Student: The target is a small peptidoglycan-associated lipoprotein from Paenibacillus. Where does our nanobody sit on it?

Target: MRKLLLLALLVTLITGCSSNDREKAIDYLVKNQTNDVTVIVFGDKPSERSYIIDLQKNLQYINENLRTDNPIANVSYIDVSEKQQYNLEEIFKIQTYPHIIVFEKNQIVLEAQTPDEIVRFYEKEK

Starting binder: QVQLQESGGGLVQAGGSLRLSCAASGNISSINNMGWYRQAPGKEREFVAAIFGNSRTFYADSVKGRFTISRDNAKNTVYLQMNSLKPEDTAVYYCASMSGGYWGQGTQVTVSS

Folding the sequences together gives this model.
């Protein structure tokens, strides 16, 4: 009876924790979604200003030419060297920086390193 | 739908200071990042400063150390404190979402020598 209860507890912990943590992390990252797209940039140190300028220019191009009716407005920068609510590096298997994840609702549709990759993704969808 | 309104521009002598404000209204939850941009006559619009939802900030080289971007979430307002102003800072200043999906109408800043 004790051994059966310990097995049941272990199984529920493994399945519940793993699935629940990823789902909660995604909900946390997309929580301010007022249209369907969220862009998250992950960095491990202060980003170069050229990267931020390049990100802005590419997102502006998308919003003015490719998604004029539904612009991308939910954009975040996360410094992974700072304490995070979730172990995002492990959950999303992020190994190189900068790293970009694009969500449509709760689904990852693109992982990229450079902002122009986002433009190419939405050019194909157009 | 989001509306952005800049204020605080004007005429100032070189070495002076101005504080710009950008009040946001409408569906505020759709904007978690804001930036300041400027456009001088005959030039392309350029990035000045940005602030993200976690309050991390970024600045163009030309303004770093002189300008400070900040946000008051209770007032849904973003600020640009501009110190040690130079004639080359003369421009129309715009606030916008970092992605460029929403823009204010702009406020003129003129720095005289």
């Amino acid at each position: 009876m004790r051994k059966l209860l310990l097995l049941a507890l272990l199984v529920t912990l493994i399945t519940g924790c793993s699935s629940n943590d990823r789902e909660k992390a995604i909900d946390y990252l997309v929580k301010n979604q007022t249209n369907d797209v969220t862009v998250i940039v992950f960095g491990d140190k202060p980003s170069e200003r050229s990267y931020i300028i390049d990100l802005q220019k590419n997102l502006q191009y998308i919003n003015e030419n490719l998604r004029t009716d539904n612009p991308i407005a939910n954009v975040s920068y996360i410094d992974v060297s700072e304490k995070q609510q979730y172990n995002l590096e492990e959950i999303f298997k992020i190994q190189t920086y900068p790293h970009i994840i694009v969500f449509e609702k709760n689904q990852i549709v693109l992982e990229a390193q450079t902002p122009d990759e986002i433009v190419r993704f939405y050019e194909k969808e157009k | 739908q989001v509306q952005l309104q800049e204020s605080g521009g004007g005429l100032v002598q070189a070495g002076g200071s101005l504080r710009l404000s950008c009040a946001a209204s409408g569906n505020i939850s759709s904007i978690n990042n804001m930036g300041w941009y400027r456009q001088a006559p005959g030039k392309e619009r350029e990035f000045v400063a940005a602030i993200f939802g976690n309050s991390r900030t970024f600045y163009a080289d030309s303004v770093k150390g002189r300008f400070t971007i900040s946000r008051d979430n209770a007032k849904n307002t973003v600020y640009l404190q501009m110190n040690s102003l130079k004639p080359e800072d003369t421009a129309v200043y715009y606030c916008a979402s970092m992605s460029g999906g929403y823009w204010g109408q702009g406020t003129q800043v003129t720095v005289s020598s």

Tutor: Across a helix, a neighbouring strand and nearby loops. Every structure and binding outcome here is computed, not measured. Numbering runs sequentially along each chain, without an antibody scheme.

Student: The first round puts arginine in place of Ser29 in the binder's CDR1 loop, where serine grazes target Asn32 and Thr34. Is that bad news for binding?

Tutor: No, the prediction is neutral, so the starting design remains the current lead. Arginine only brushes target Asn32 and Gln33, probably too lightly to matter.

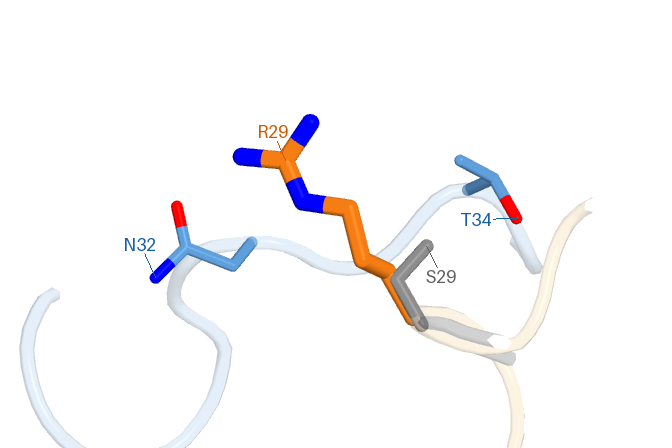
Arginine (orange) in place of binder Ser29 (gray), with target Asn32 and Thr34 (blue). Here and below, any dashes link polar atoms that lie close in one sampled model; a bond that most other predictions lack is treated as absent in the text.

Student: Take arginine in place of Ser30, with leucine in place of Gly101 in CDR3. The serine skims target Asn32, Thr34, Ala73 and Asn74; the glycine, Asn63 and Pro71. Tell me whether binding changes.

Tutor: It seems to: predicted binding improves greatly, and both mutations are kept. Arginine forms a salt bridge with target Asp36 and meets Ala73, while leucine covers target Asn63, Pro71 and Ala73. Charge pairing, nonpolar burial or both could be responsible.

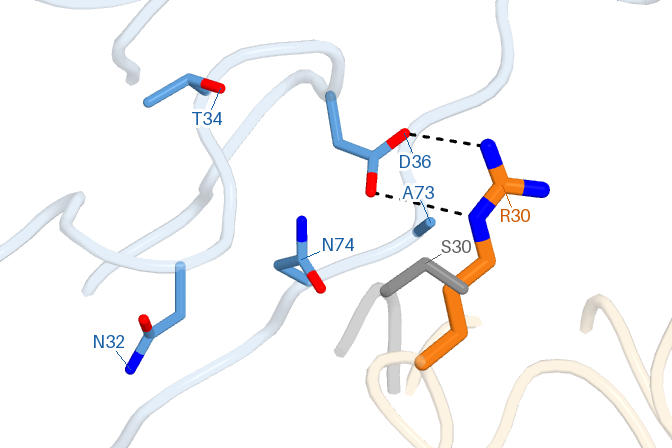
Arginine in place of Ser30, with target Asp36 and Ala73.

Student: CDR2's Phe52 rests against target Ile52, Ser76 and Tyr77. With leucine in its place, does the binder hold on differently?

Tutor: Yes, its predicted hold is far weaker, and no reliable pose emerges. Leucine is hydrophobic too, so this patch probably needs the broad, flat ring.

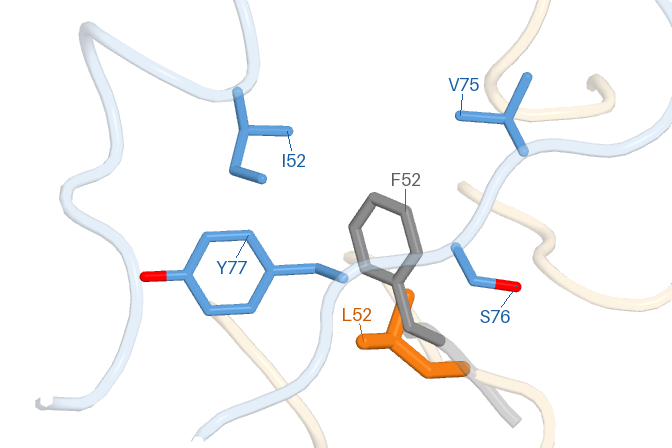
Leucine in place of Phe52, with target Ile52, Ser76 and Tyr77.

Student: Rate isoleucine in place of Phe58, a CDR2 residue lying against target Ile52 and Tyr77: helps, hurts or neutral?

Tutor: It hurts predicted binding badly. Isoleucine meets target Arg49 instead, and binder Arg56 also loses target Tyr77. A branched chain apparently cannot span what the ring does.

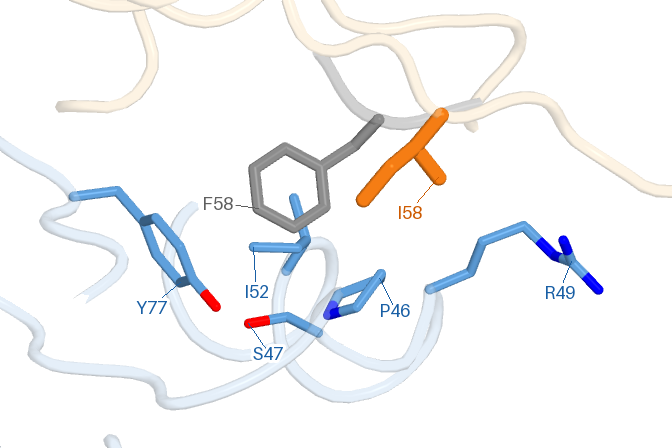
Isoleucine in place of Phe58, with target Arg49, Ile52 and Tyr77.

Student: CDR3's Met98 leans on target Gln56. Would a variant with threonine there outcompete the current lead?

Tutor: No, it is predicted to lose heavily. Threonine only grazes target Gln56 and Val75, probably lacking methionine's reach.

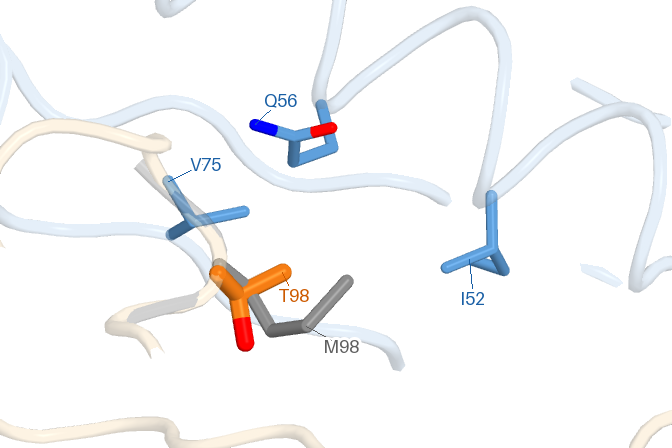
Threonine in place of Met98, with target Gln56 and Val75.

Student: CDR2's Arg56 touches target Pro46 and Tyr77 and forms a salt bridge with Asp79. Were the binder to carry isoleucine there, how would it fare?

Tutor: Likely better, and this becomes the current lead. Isoleucine lies against target Lys45 and Tyr77, suggesting that nonpolar contact here can outweigh the salt bridge.

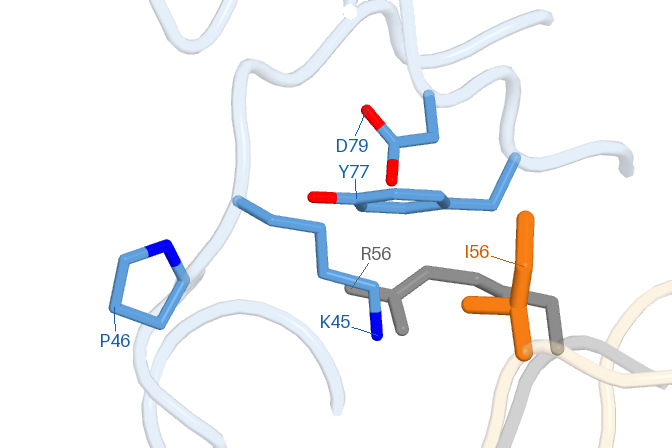
Isoleucine in place of Arg56, with target Lys45, Tyr77 and Asp79.

Student: Is glutamine in place of both Phe52 and CDR3's Gly100 bad news? The ring contacts target Ile52, Ser76 and Tyr77; the glycine skims target Gln56 and Gln60.

Tutor: Yes, predicted binding suffers severely, with no dependable pose. Losing the ring could suffice, given the leucine result, so the glycine's role is unclear.

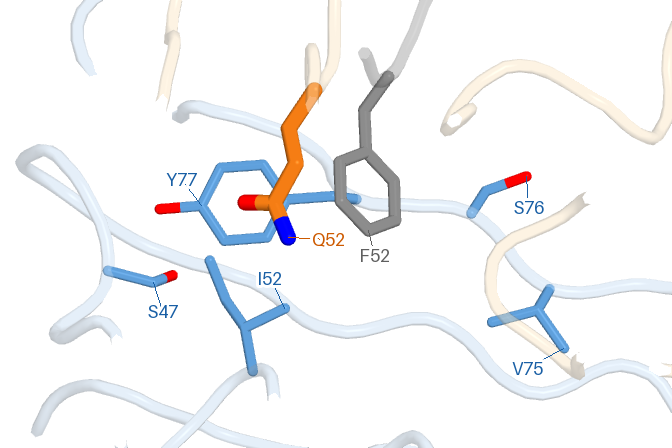
Glutamine in place of Phe52, with target Ile52, Ser76 and Tyr77.

Student: Now arginine in place of Ser29 returns, with alanine in place of Asn33, also in CDR1. The serine brushes target Gln33 and Asn74; the asparagine hydrogen-bonds to target Val75's backbone. Is binding affected?

Tutor: It seems so: predicted binding improves, and both mutations carry forward. Arginine just grazes target Asn32, while alanine nestles against Val75. Arginine's earlier neutrality points toward alanine's small nonpolar fit, but alanine is not tested alone.

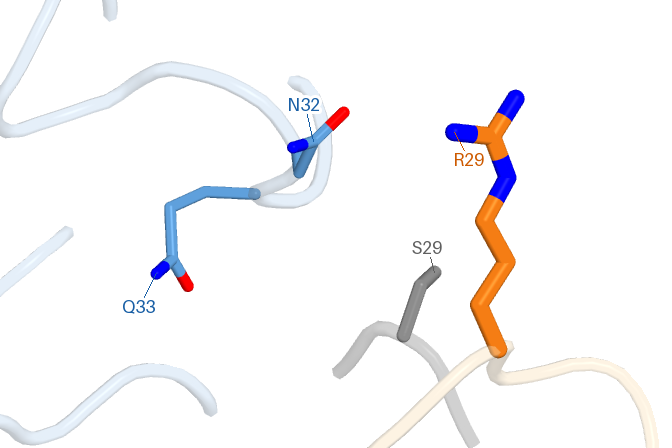
Arginine in place of Ser29, with target Asn32 and Gln33.

Student: With arginine in place of Phe52 and glutamine in place of Gly100, does the hold change? The ring still meets target Ile52, Ser76 and Tyr77, and the glycine borders Gln56 and Gln60.

Tutor: Yes, the modelled hold weakens drastically, leaving no trustworthy pose. A charge probably suits the ring's largely nonpolar patch poorly, though glutamine may contribute.

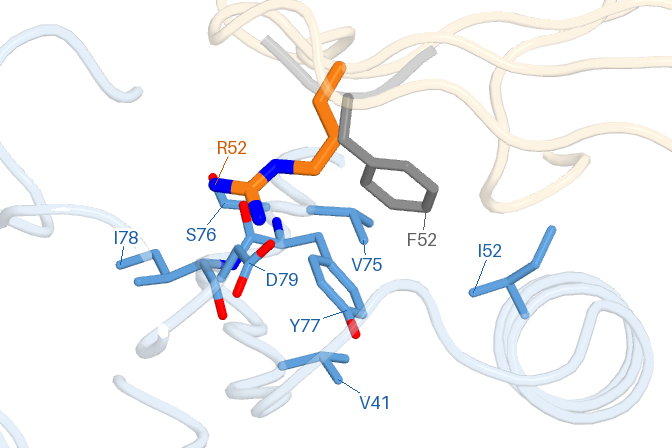
Arginine in place of Phe52, laid onto the earlier design's pose, with target Ile52 and Tyr77.

Student: Rate serine in place of Arg29, which brushes target Asn32, together with aspartate in place of Ile56, which rests on target Tyr77.

Tutor: The pair hurts predicted binding greatly. Serine makes no lasting contact. Aspartate keeps target Tyr77 but sits near Asp79 and Glu82, so repulsion between negative charges is a plausible cause.

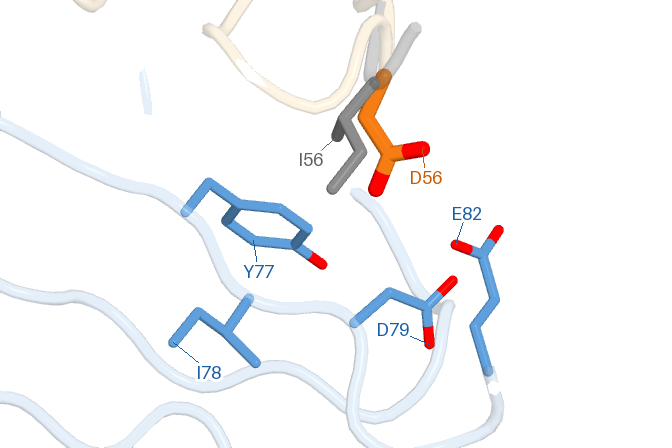
Aspartate in place of Ile56, with target Tyr77, Asp79 and Glu82.

Student: Would arginine in place of Phe58, plus threonine in place of Gly100, outcompete the current lead? That ring spans target Ser47, Ile52 and Tyr77; the glycine skims Gln56 and Gln60.

Tutor: No, it would plausibly lose by a wide margin. No convincing pose is predicted. Ring loss may explain it, but the mutations cannot be separated.

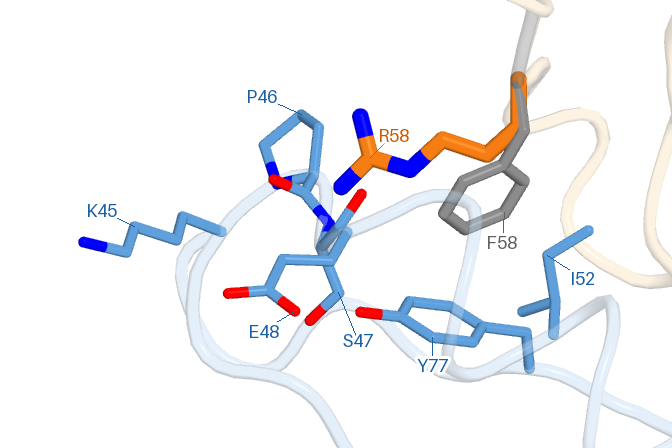
Arginine in place of Phe58, laid onto the earlier design's pose, with target Ser47, Ile52 and Tyr77.

Student: How would the binder fare with tyrosine in place of Ala33, which sits against target Val75?

Tutor: Likely far worse. Tyrosine hardly engages Val75, and binder backbone hydrogen bonds to target Arg49 and Gln56 disappear. Its bulk probably shifts the binder.

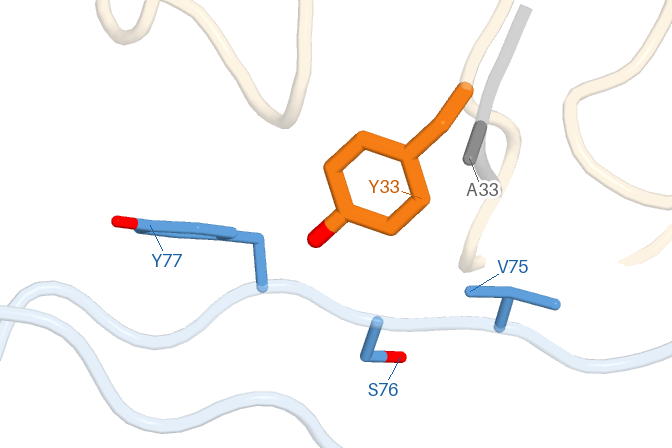
Tyrosine in place of Ala33, with target Val75, Ser76 and Tyr77.

Student: Is glycine in place of CDR2's Ala50, with lysine in place of Gly100, bad news? Ala50 lightly touches target Ile52, and Gly100 grazes target Gln56 and Gln60.

Tutor: Yes, expected binding falls sharply, without a credible pose. Glycine might loosen CDR2, or lysine might crowd the target helix; no contacts settle it.

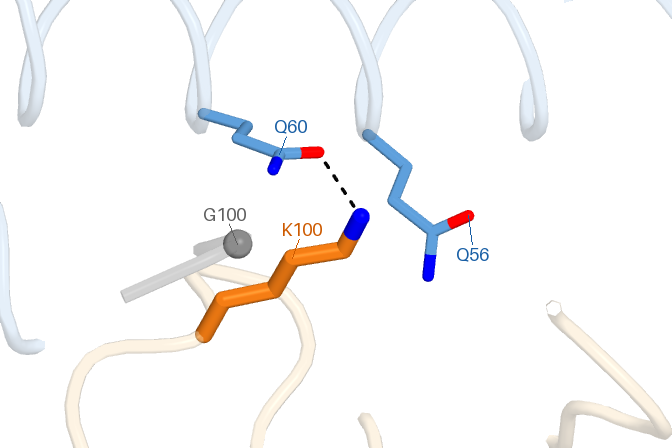
Lysine in place of Gly100, with target Gln56 and Gln60.

Student: Tell me whether methionine in place of Phe58, with leucine in place of CDR3's Ser99, affects binding. The ring covers target Ser47, Ile52 and Tyr77. The serine touches target Ala73, and its backbone hydrogen-bonds to Gln60 and Asn63.

Tutor: It seems to: predicted binding weakens greatly, and the pose is uncertain. Ring loss, crowding of those backbone bonds or both may be responsible.

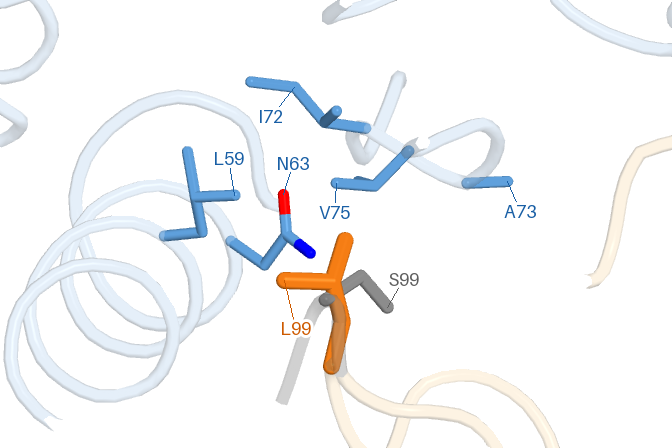
Leucine in place of Ser99, with target Leu59, Asn63 and Ala73.

Student: Does the hold change with tyrosine in place of Phe52 and phenylalanine in place of CDR3's Ala96? Phe52 meets target Ile52, Ser76 and Tyr77; Ala96 scarcely reaches target Gln56.

Tutor: Yes, the predicted hold weakens. Tyrosine keeps target Ser76 and Tyr77 but loses Ile52. Phenylalanine presses on target Gln56, while CDR3 backbone bonds to Gln56 and Gln60 vanish. Either the hydroxyl or the added bulk could disturb the fit.

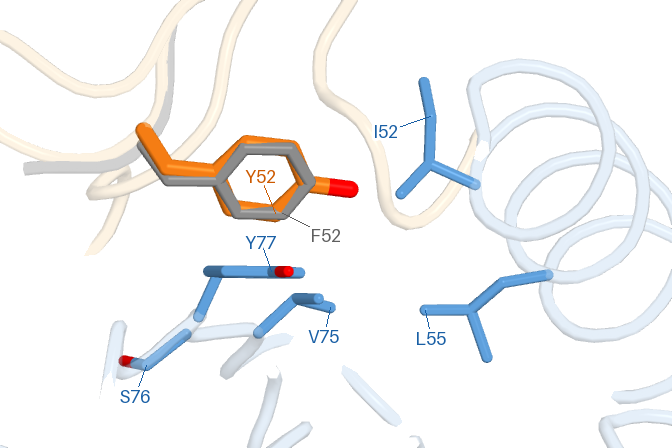
Tyrosine in place of Phe52, with target Ile52, Ser76 and Tyr77.

Student: Rate valine in place of CDR1's Ile31, with glycine in place of CDR2's Ser55. Neither original residue consistently touches the target.

Tutor: Neutral in the prediction, so the current lead stays. Neither replacement makes steady contact either, which probably explains the tolerance.

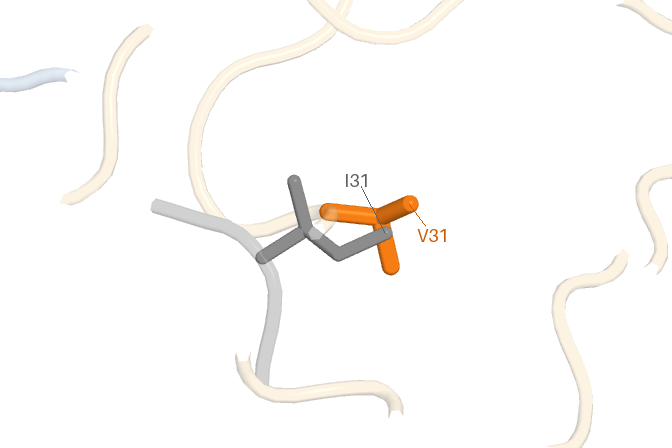
Valine in place of Ile31, with no target residue near enough to draw.

Student: Would threonine in place of Phe58, with asparagine in place of Gly100, outcompete the current lead? Again, the ring covers target Ser47, Ile52 and Tyr77, and the glycine skims Gln56 and Gln60.

Tutor: No, it is predicted to lose badly. Threonine hydrogen-bonds to target Ser47's backbone and touches Arg49; asparagine hydrogen-bonds to target Gln56 and Gln60. These gains apparently cannot repay the losses, which include the ring's contacts and binder Asp61's salt bridge to target Arg49.

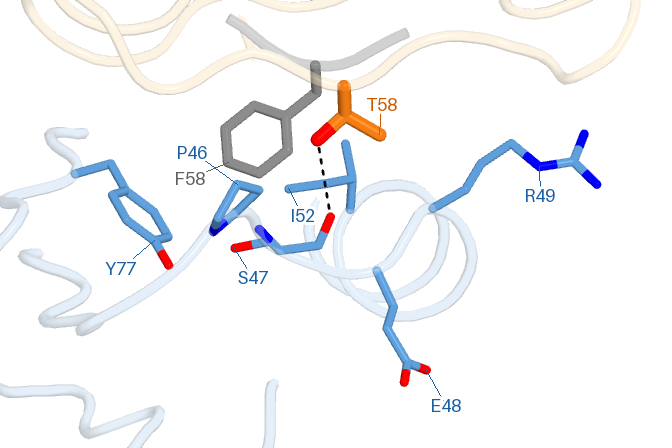
Threonine in place of Phe58, with target Ser47, Arg49, Ile52 and Tyr77.

Student: Which design comes out best overall?

Tutor: The one carrying Arg29, Arg30, Ala33, Ile56 and Leu101, predicted to bind far better than the start, with a confidently modelled interface.

Final binder: QVQLQESGGGLVQAGGSLRLSCAASGNIRRINAMGWYRQAPGKEREFVAAIFGNSITFYADSVKGRFTISRDNAKNTVYLQMNSLKPEDTAVYYCASMSGLYWGQGTQVTVSS

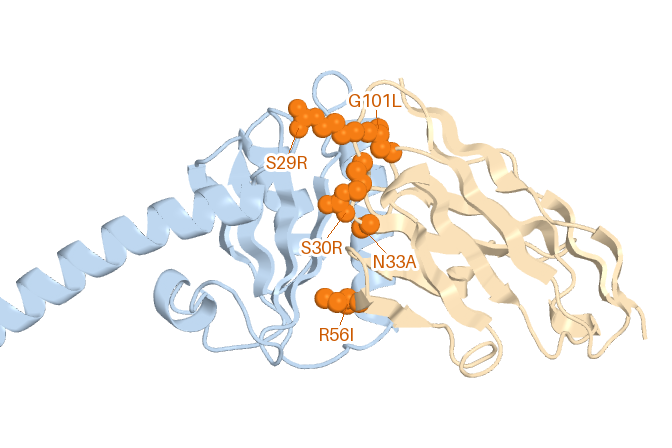
The final complex, target pale blue and binder pale orange, with side chains that differ from the start as orange spheres.

Student: So what does this target want from a binder?

Tutor: The predictions favor phenylalanines at binder positions 52 and 58, against target Ile52 and Tyr77, and methionine's long chain at 98, reaching target Gln56. They prefer nonpolar isoleucine at 56 and a small residue at 33, beside target Val75. Binder Arg30 and Leu101 help as a pair, with leucine covering target Asn63, Pro71 and Ala73. Around these, the backbones of binder Ser97 and Ser99 hydrogen-bond to the target helix, supported by framework Tyr37, Phe47, Asp61 and Trp103.

The predictions disfavor replacing either CDR2 phenylalanine, threonine at binder position 98, bulk at 33 and probably negative charge at 56. Keeping binder Gly100 is prudent, though it is only ever replaced alongside another mutation.